Antibody Fv design against a bacterial HPt domain-containing protein

Target, a bacterial HPt domain-containing protein: MEWVDRKVLQQLAEDIGPDMLPVVIAVFIEEVGEQLSQLRPLYEQGEWEALARVAHSMKSSCGSYGAMTSYQQVMALEMASKQADVAEAERQLQLLEASLPQVLAFLTDYQ

Starting Fv, with the heavy chain (HC) and light chain (LC) each numbered sequentially: VH: DVQLQESGPGLVKPSQSLSLTCTVTGYSITRNQLFNWIRQFPGNKLEWMGYILNDEIINYNPSLKSRISITRDTSKNQFFLQLNSVTTEDTATYYCAIFEGYDHYWGQGTLVTVSA VL: DIVLTQSPTIMSVSPGEKVTLTCSASSSSINSYLYWYQQKPGSSPKVWIYSASKLASGVPARFSGSGSGTSYSLTISSMEAEDAASYFCLQLFKNPKTFGGGTKLELK

A model of the two together, with the target as the first chain:
């Protein structure tokens, strides 16, 4: 499975300039890594609105970098959070805890 | 070790504003967890006042929404409470607290008396 | 707002007796997003039980939590002098976060 669509990364490089791609990838890794670490604590304390807002932000980031499996998972997490659907939110959170480290590892090595 | 310390004036006159600082050591407020203000009235009733998670996600108790502001200064690792238009009913012990999932860290509390 | 009603308000208990404190939520289920705090005079509240039934670190095994939906309990299997304190429930399922009114547990 490809965790990141290389064509999306190539298009991003064309849009911002190839010299900027490593810079924005580094920001993505740090920001998304921090956001991932927030998800489970927010879930554990019933912070559904905050969980939905963090997932929403991650959805945009994942889409921009071609991480489409994670994109679908954060979208589902956002939806579950808006409904306070405890079981579905945990299911998607477990999936993200498996997928996002792979995305970050891929992007770390891509440079 | 995580430590929280409330500071600010212990006496405030009615109709003025109450301003408190929470100074955090051993925990970075840039971790973007729940940084809460909670107060305990005479008679021991507890009231959650609100939290700041980051500069974009802030949540207030609706009972205080028109009077409350919670802010932070990440460079000083501090977060702040402002409560406007206080009355004697705002006399309470004020706590700052960090809620990170199941881990809850509380300050020692500071008594604020609202009196003429 | 979800109102938490704690019962009883005050309880005096002899050493060795079983204690049960209750906390009832005003709405439908809070899905076990319920915490119990212990507070002694002059101190800030401390998490005692989280997720309705899980003991915080350092809490003696004589304590237990139970319940689901809107009805929750804290139980001490055998009262000890050090257990005399005020106990508050807190729900985290829906903002605003709300506390119960507390139960003051005294040693008889």
């Amino acid at each position: 499975m490809e965790w990141v669509d290389r064509k999306v990364l190539q298009q991003l490089a064309e849009d911002i300039g190839p010299d900027m791609l490593p810079v924005v990838i580094a920001v993505f890794i740090e920001e998304v890594g921090e956001q991932l670490s927030q998800l489970r604590p927010l879930y554990e304390q019933g912070e559904w609105e905050a969980l939905a807002r963090v997932a929403h932000s991650m959805k945009s980031s994942c889409g921009s970098y071609g991480a489409m499996t994670s994109y679908q998972q954060v979208m589902a997490l956002e939806m579950a959070s808006k409904q306070a659907d405890v079981a579905e939110a945990e299911r998607q959170l477990q999936l993200l805890e498996a997928s996002l480290p792979q995305v970050l590892a891929f992007l770390t090595d891509y440079q | 070790d995580v430590q929280l310390q409330e500071s600010g004036p212990g006496l405030v006159k009615p109709s003025q504003s109450l301003s408190l600082t929470c100074t955090v050591t051993g925990y970075s407020i840039t971790r973007n967890q729940l940084f809460n203000w909670i107060r305990q009235f005479p008679g021991n009733k507890l009231e959650w006042m609100g939290y700041i998670l980051n500069d974009e996600i802030i949540n207030y108790n609706p009972s205080l929404k028109s009077r409350i502001s919670i802010t932070r200064d990440t460079s000083k690792n501090q977060f702040f409470l402002q409560l406007n238009s206080v009355t004697t009913e705002d006399t309470a012990t004020y706590y700052c607290a960090i809620f990170e999932g199941y881990d809850h860290y509380w300050g020692q509390g500071t008594l604020v008396t609202v009196s003429a | 707002d979800i109102v938490l009603t704690q019962s009883p308000t005050i309880m005096s208990v002899s050493p060795g007796e079983k204690v049960t404190l209750t906390c009832s939520a005003s709405s439908s289920s809070i899905n076990s997003y319920l915490y119990w705090y212990q507070q002694k005079p002059g101190s800030s509240p401390k998490v005692w039980i989280y997720s309705a039934s899980k003991l915080a670190s350092g809490v003696p095994a004589r304590f237990s939590g139970s319940g689901s939906g809107t009805s929750y309990s804290l139980t001490i299997s055998s009262m000890e002098a050090e257990d005399a304190a005020s106990y508050f429930c807190l729900q985290l399922f829906k903002n605003p976060k709300t506390f119960g009114g507390g139960t003051k547990l005294e040693l008889k």

All structures here are computer models, and the binding outcomes drawn from them are predictions, not measurements.

1. LC Y33G causes a large predicted loss against the starting design, our incumbent. In CDR-L1, LC Tyr33 hydrogen-bonds to the backbone of target Tyr43 and lies against Glu44, Gln45, Gly46, Trp48 and Val86. Glycine supplies neither ring nor hydroxyl, and the model can no longer place the Fv reliably, suggesting that this tyrosine is an anchor.

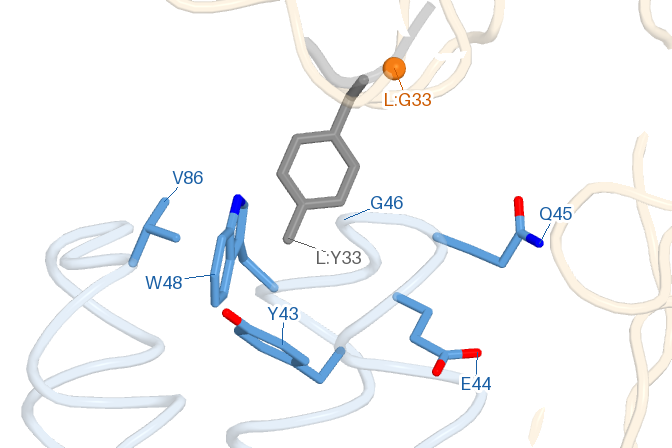
LC Y33G near target Tyr43, Trp48 and Val86, with the old side chain gray, the new one orange and target residues blue. The close-ups each come from a single predicted structure, whose polar contacts are dashed; the text follows the consensus of the predictions, so the two can differ.

2. HC N32Y/Y102N with LC F93M is less likely to bind, by the model. HC Tyr32 (CDR-H1) trades a backbone hydrogen bond to target Gln38 for contact with Val54, while HC Asn102 (CDR-H3) only grazes Glu44, where the tyrosine rested. LC Met93 (CDR-L3) still meets target Trp48 but loses the backbone hydrogen bond to it. A new salt bridge from HC Glu56 to target Arg53 does not compensate, and no single replacement can be blamed.

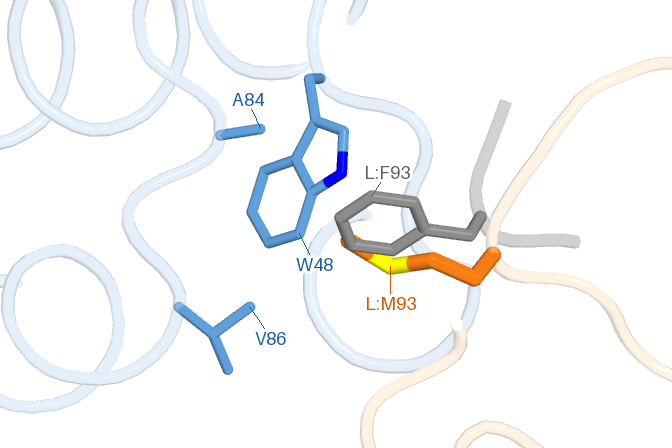
LC F93M with target Trp48, Ala84 and Val86.

3. LC F93N is predicted to be harmless but no improvement, so the incumbent stays. The phenylalanine leans on target Trp48 and hydrogen-bonds to it through the backbone. Asparagine gives up the packing but still makes a hydrogen bond. Nearby LC contacts with target Val86 and Gln45 also lapse, yet the ring appears dispensable.

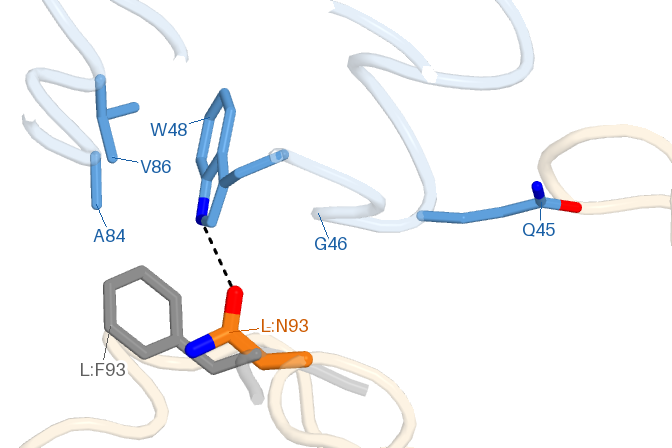
LC F93N with target Gln45, Gly46, Trp48, Ala84 and Val86.

4. With LC Y33S, predicted affinity decreases sharply, and no dependable complex emerges. Serine retains a hydroxyl, but it is probably too short to reach the backbone of target Tyr43, and it has no ring to cover Gly46, Trp48 and Val86.

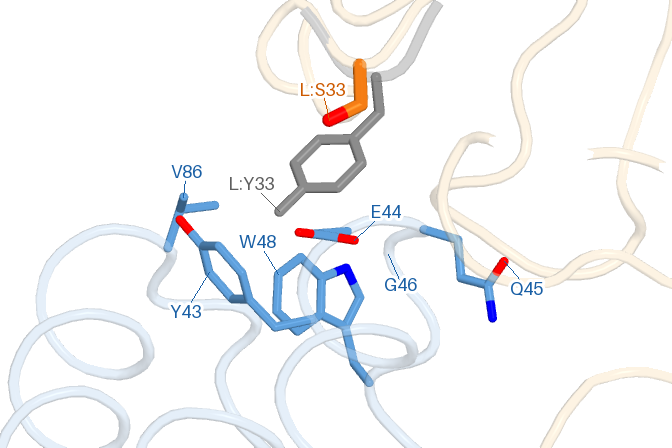
LC Y33S laid onto the incumbent's pose, with target Tyr43 to Gly46, Trp48 and Val86.

5. The calculation strongly disfavors HC F99Q with LC Y33N/N95R. The pose shifts, and polar contacts appear: HC Gln99 (CDR-H3) hydrogen-bonds to target Gln45, and LC Arg95 (CDR-L3) forms salt bridges with Glu47 and Glu49 in place of a hydrogen bond to Glu47. LC Asn33, however, engages only target Glu44. Losing the tyrosine's broad footprint plausibly outweighs the new pairings, though the replacements are not separated.

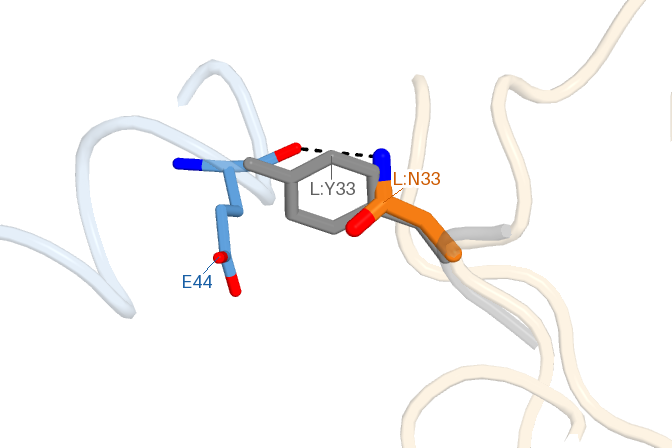
LC Y33N beside target Glu44, with the old binder laid onto the new pose.

6. HC L53I/N59S with LC F93W gives a large predicted loss. In CDR-H2, HC Ile53 touches target Ala50 instead of Leu42, and HC Ser59 drops a faint contact with Glu49. LC Trp93 reaches target Trp48 and Val86 but lacks the backbone hydrogen bond, while LC Asn31 and Tyr33 lose Val86. The bulky indole may crowd its neighbors, or leaving target Leu42 may be the cost.

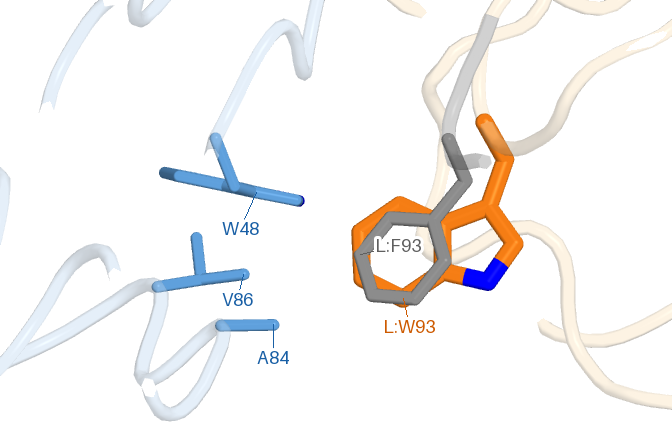
LC F93W with target Trp48, Ala84 and Val86.

7. HC Y51K/G101R with LC Y33I is far less likely to bind, by the model, and its placement is too uncertain to read new contacts. In the incumbent, HC Tyr51 (CDR-H2) lies against target Glu47 and hydrogen-bonds to it, and the backbone of HC Gly101 (CDR-H3) bonds to Gln45. Positive charges might seem suited to this acidic patch, but they do not rescue a candidate missing both HC Tyr51 and LC Tyr33.

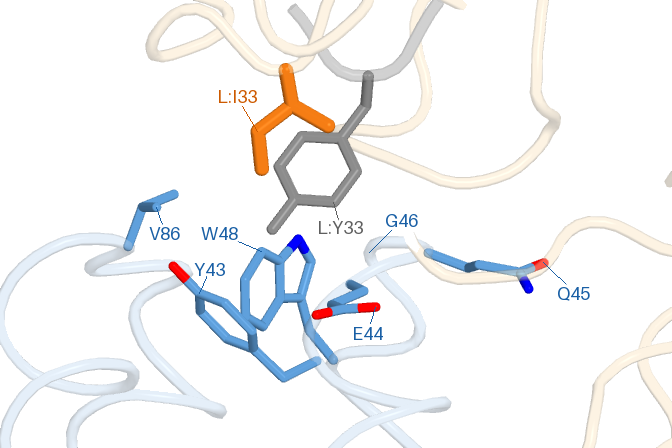
LC Y33I with target Tyr43 to Gly46, Trp48 and Val86.

8. LC N95H is favored by the calculation and becomes the incumbent. Histidine keeps the asparagine's hydrogen bond to target Glu47 and also sets its ring against that residue. The added contact may account for the predicted gain here, even though LC Asn31 loses touch with target Val86.

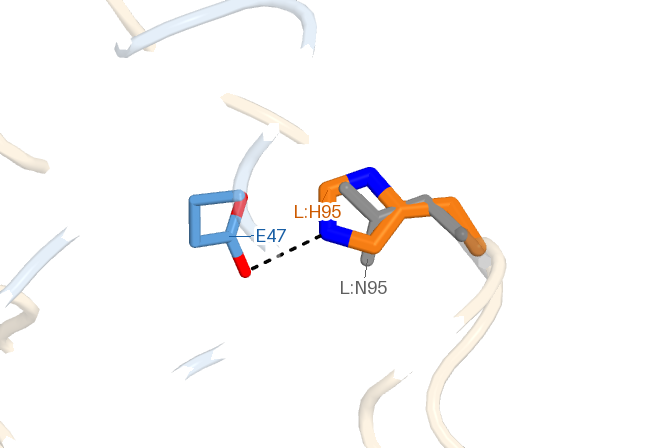
LC N95H beside target Glu47.

9. HC G101S leaves predicted affinity about the same and is not kept. In this incumbent, the glycine only brushes target Pro41, Glu44 and Gln45, whereas serine hydrogen-bonds to Glu44. Elsewhere, HC Asn32 swaps its bond to target Gln38 for one to Ser37, and the contacts of HC Leu34 with Glu47 and HC Glu56 with Arg53 disappear. The exchanges seem to cancel.

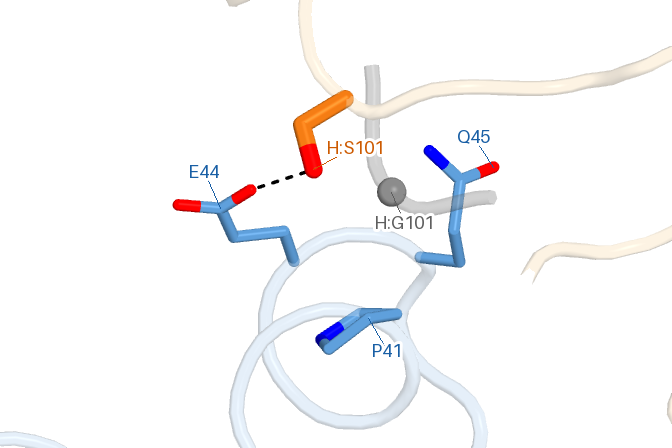
HC G101S with target Pro41, Glu44 and Gln45.

10. HC I57H/Y102S with LC Y33I is predicted to be very harmful. HC His57 (CDR-H2) hydrogen-bonds to target Arg53 and touches Ala50, but HC Ser102 scarcely reaches Glu44. LC Ile33 retains only target Trp48 and has no side-chain donor for the Tyr43 backbone. Given the earlier single replacements there, LC position 33 is the leading suspect.

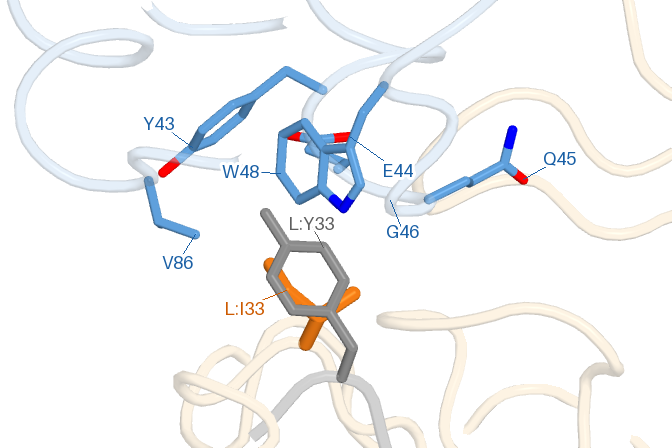
LC Y33I alongside target Tyr43 to Gly46, Trp48 and Val86.

11. HC L53F/N59S with LC N31G yields a predicted gain, and the whole set passes into the new incumbent. HC Leu53 meets only target Leu42, while phenylalanine spreads along the helix over Gln38, Pro41 and Leu42. Neither HC Ser59 nor LC Gly31 makes a lasting contact. LC Phe93 moves from target Val86 to Ala84, and HC Asn32 and Glu100 lose their links to Gln38 and Pro41, respectively. Better burial of the helix surface is an attractive explanation, but this candidate does not isolate it.

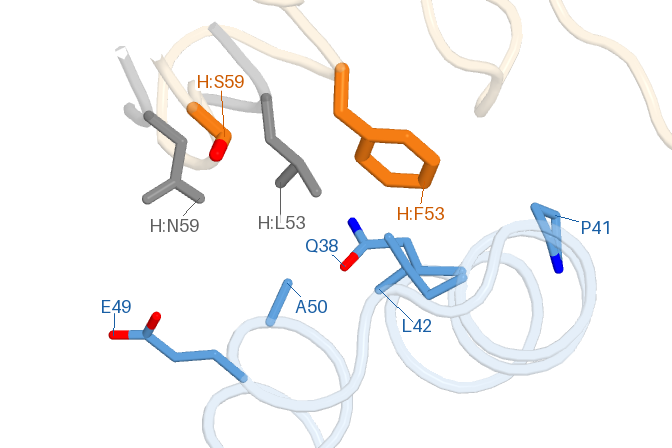
HC L53F/N59S with target Gln38, Pro41, Leu42, Glu49 and Ala50.

12. Predicted affinity falls steeply with LC L92R/H95R/K97L, and the model finds no trustworthy arrangement. These CDR-L3 replacements remove the leucine resting on target Gln45, the histidine bonded to Glu47, and the lysine that both salt-bridges Glu47 and hydrogen-bonds to the Gln45 backbone. Net positive charge rises, so the position and fit of a charge probably matter more than the total.

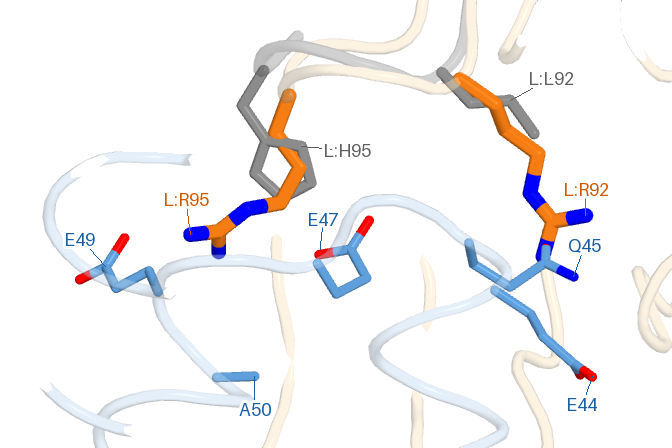
LC L92R/H95R laid onto the incumbent's pose, with target Glu44, Gln45, Glu47, Glu49 and Ala50.

13. HC Y51N with LC Y33M/L92Y is heavily disfavored by the calculation, again without a credible complex. Asparagine likely lacks the reach of HC Tyr51 toward target Glu47, and methionine cannot reproduce the bond from LC Tyr33 to the Tyr43 backbone. Putting tyrosine at LC 92, where leucine meets target Gln45, does not save the combination, though its own effect is unknown.

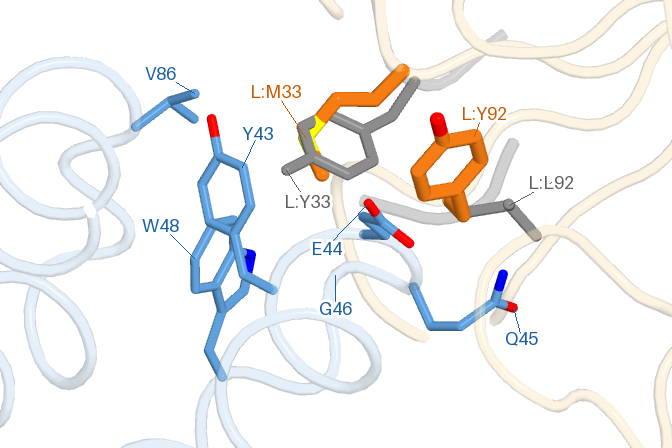
LC Y33M/L92Y with target Tyr43 to Gly46, Trp48 and Val86.

14. HC G101S, now on the HC Phe53 background, brings no clear predicted change, and glycine stays. Serine touches and hydrogen-bonds to target Glu44 in place of the glycine's backbone bond to Gln45, while the backbone of HC Phe99 picks up Gln45. Since that partner remains satisfied, this looks like an even trade.

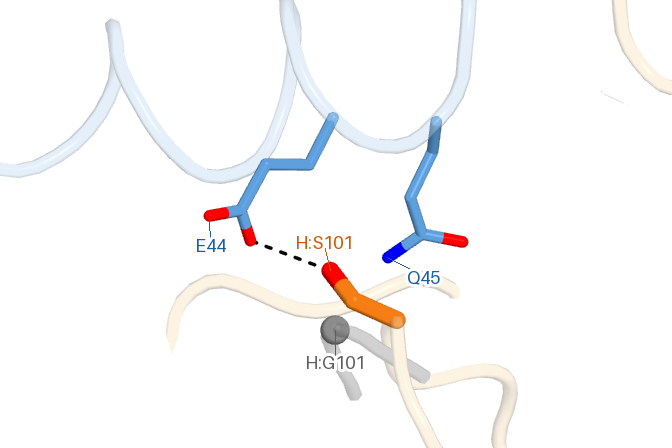
HC G101S with target Glu44 and Gln45.

15. LC H95N is predicted to be helpful, so the original asparagine returns in the new incumbent. It keeps the hydrogen bond to target Glu47 and gives up the histidine's packing. This reverses candidate 8, and the contacts do not explain why. The preference may depend on the intervening replacements or reflect variability in the prediction, so ring contact is not a general advantage here.

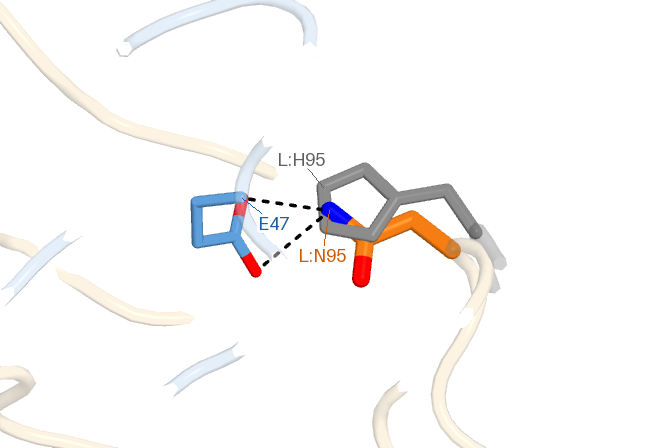
LC H95N beside target Glu47.

16. HC Y51P produces a large predicted loss. The tyrosine's hydrogen bond and packing with target Glu47 vanish, proline makes no stable contact, and the Fv adopts a different pose. This single replacement points to the importance of HC Tyr51, although proline could also distort the local backbone.

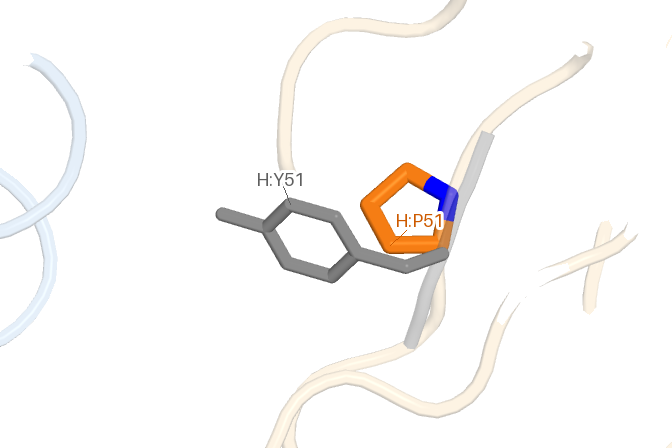
HC Y51P with the old binder laid onto the new pose and no target residue close enough to draw.

17. LC Y33R makes the candidate less likely to bind, by the model. Arginine hydrogen-bonds to the backbones of target Tyr43 and Glu44 but gives up the ring's contacts with Gln45, Gly46, Trp48 and Val86. The predicted loss is milder than with glycine or serine on the starting background, suggesting that a long donor recovers part of the tyrosine's role.

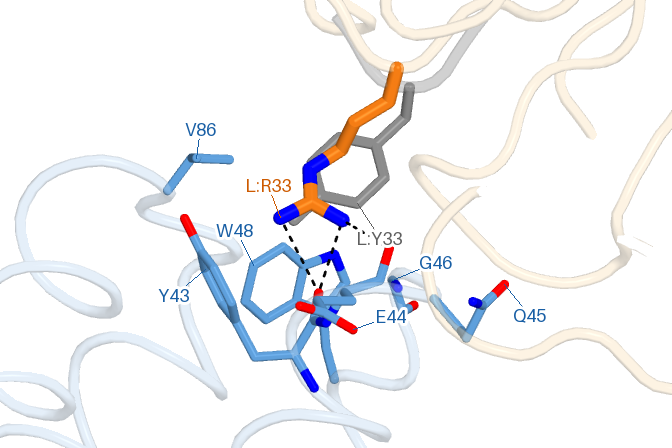
LC Y33R with target Tyr43 to Gly46, Trp48 and Val86.

18. HC F53V is strongly disfavored by the calculation, and the Fv has no well-defined placement. Valine is hydrophobic but short and branched close to the backbone, so it probably cannot span target Gln38, Pro41 and Leu42 as phenylalanine does. That supports a role for the ring in candidate 11, without being a direct comparison with leucine.

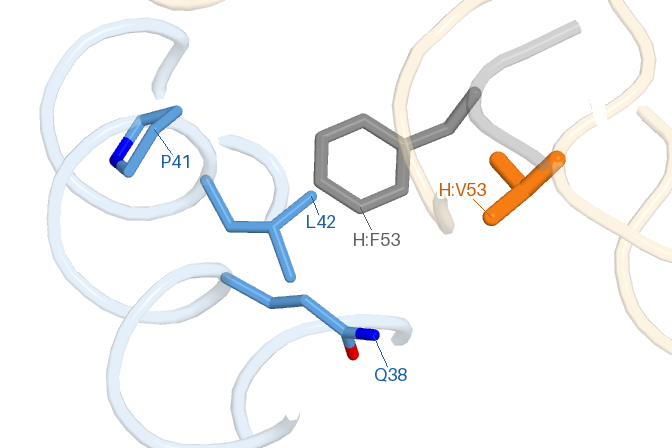
HC F53V with target Gln38, Pro41 and Leu42.

The best design overall is candidate 15, which differs from the start by HC L53F/N59S and LC N31G. It is far more likely to bind, by the model, and its interface is confidently predicted.

Final Fv: VH: DVQLQESGPGLVKPSQSLSLTCTVTGYSITRNQLFNWIRQFPGNKLEWMGYIFNDEIISYNPSLKSRISITRDTSKNQFFLQLNSVTTEDTATYYCAIFEGYDHYWGQGTLVTVSA VL: DIVLTQSPTIMSVSPGEKVTLTCSASSSSIGSYLYWYQQKPGSSPKVWIYSASKLASGVPARFSGSGSGTSYSLTISSMEAEDAASYFCLQLFKNPKTFGGGTKLELK

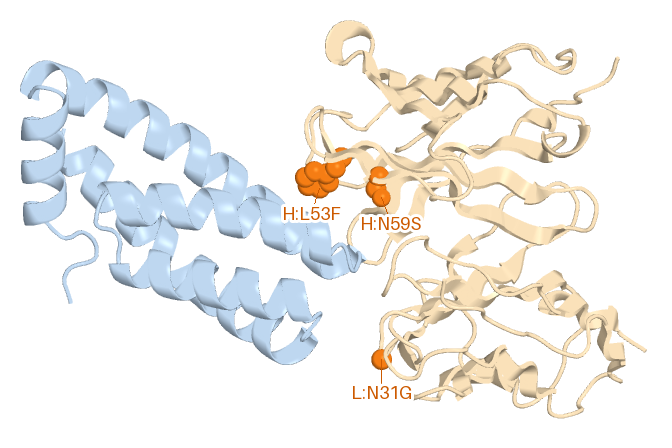
The whole final complex, with the target pale blue, the binder pale orange and side chains that differ from the start as orange spheres.

For this target, the predictions favor a binder that wraps the stretch from Tyr43 to Trp48 and covers the helix just before it. At LC 33 they favor tyrosine, which combines a backbone hydrogen bond with broad ring contact; every candidate replacing it is a predicted loss. At HC 53 they favor a hydrophobic side chain with reach, with phenylalanine covering target Gln38, Pro41 and Leu42. HC Asn32 adds hydrogen bonds to target Glu34 and Ser37 along the same helix.

Target Glu47 is the polar center, held in the model by HC Tyr51, LC Lys97 and a hydrogen-bond donor at LC 95, where asparagine is preferred in the final background and histidine also works. HC Leu34, LC Leu92 and the HC Gly101 backbone surround target Gln45. There is some freedom at HC 101, which accepts serine, and at LC 93, which accepts asparagine in the starting background.

The predictions argue against shrinking LC Tyr33 or HC Phe53, putting proline at HC 51, and giving up well-placed contacts for extra positive charge just because the target surface is acidic.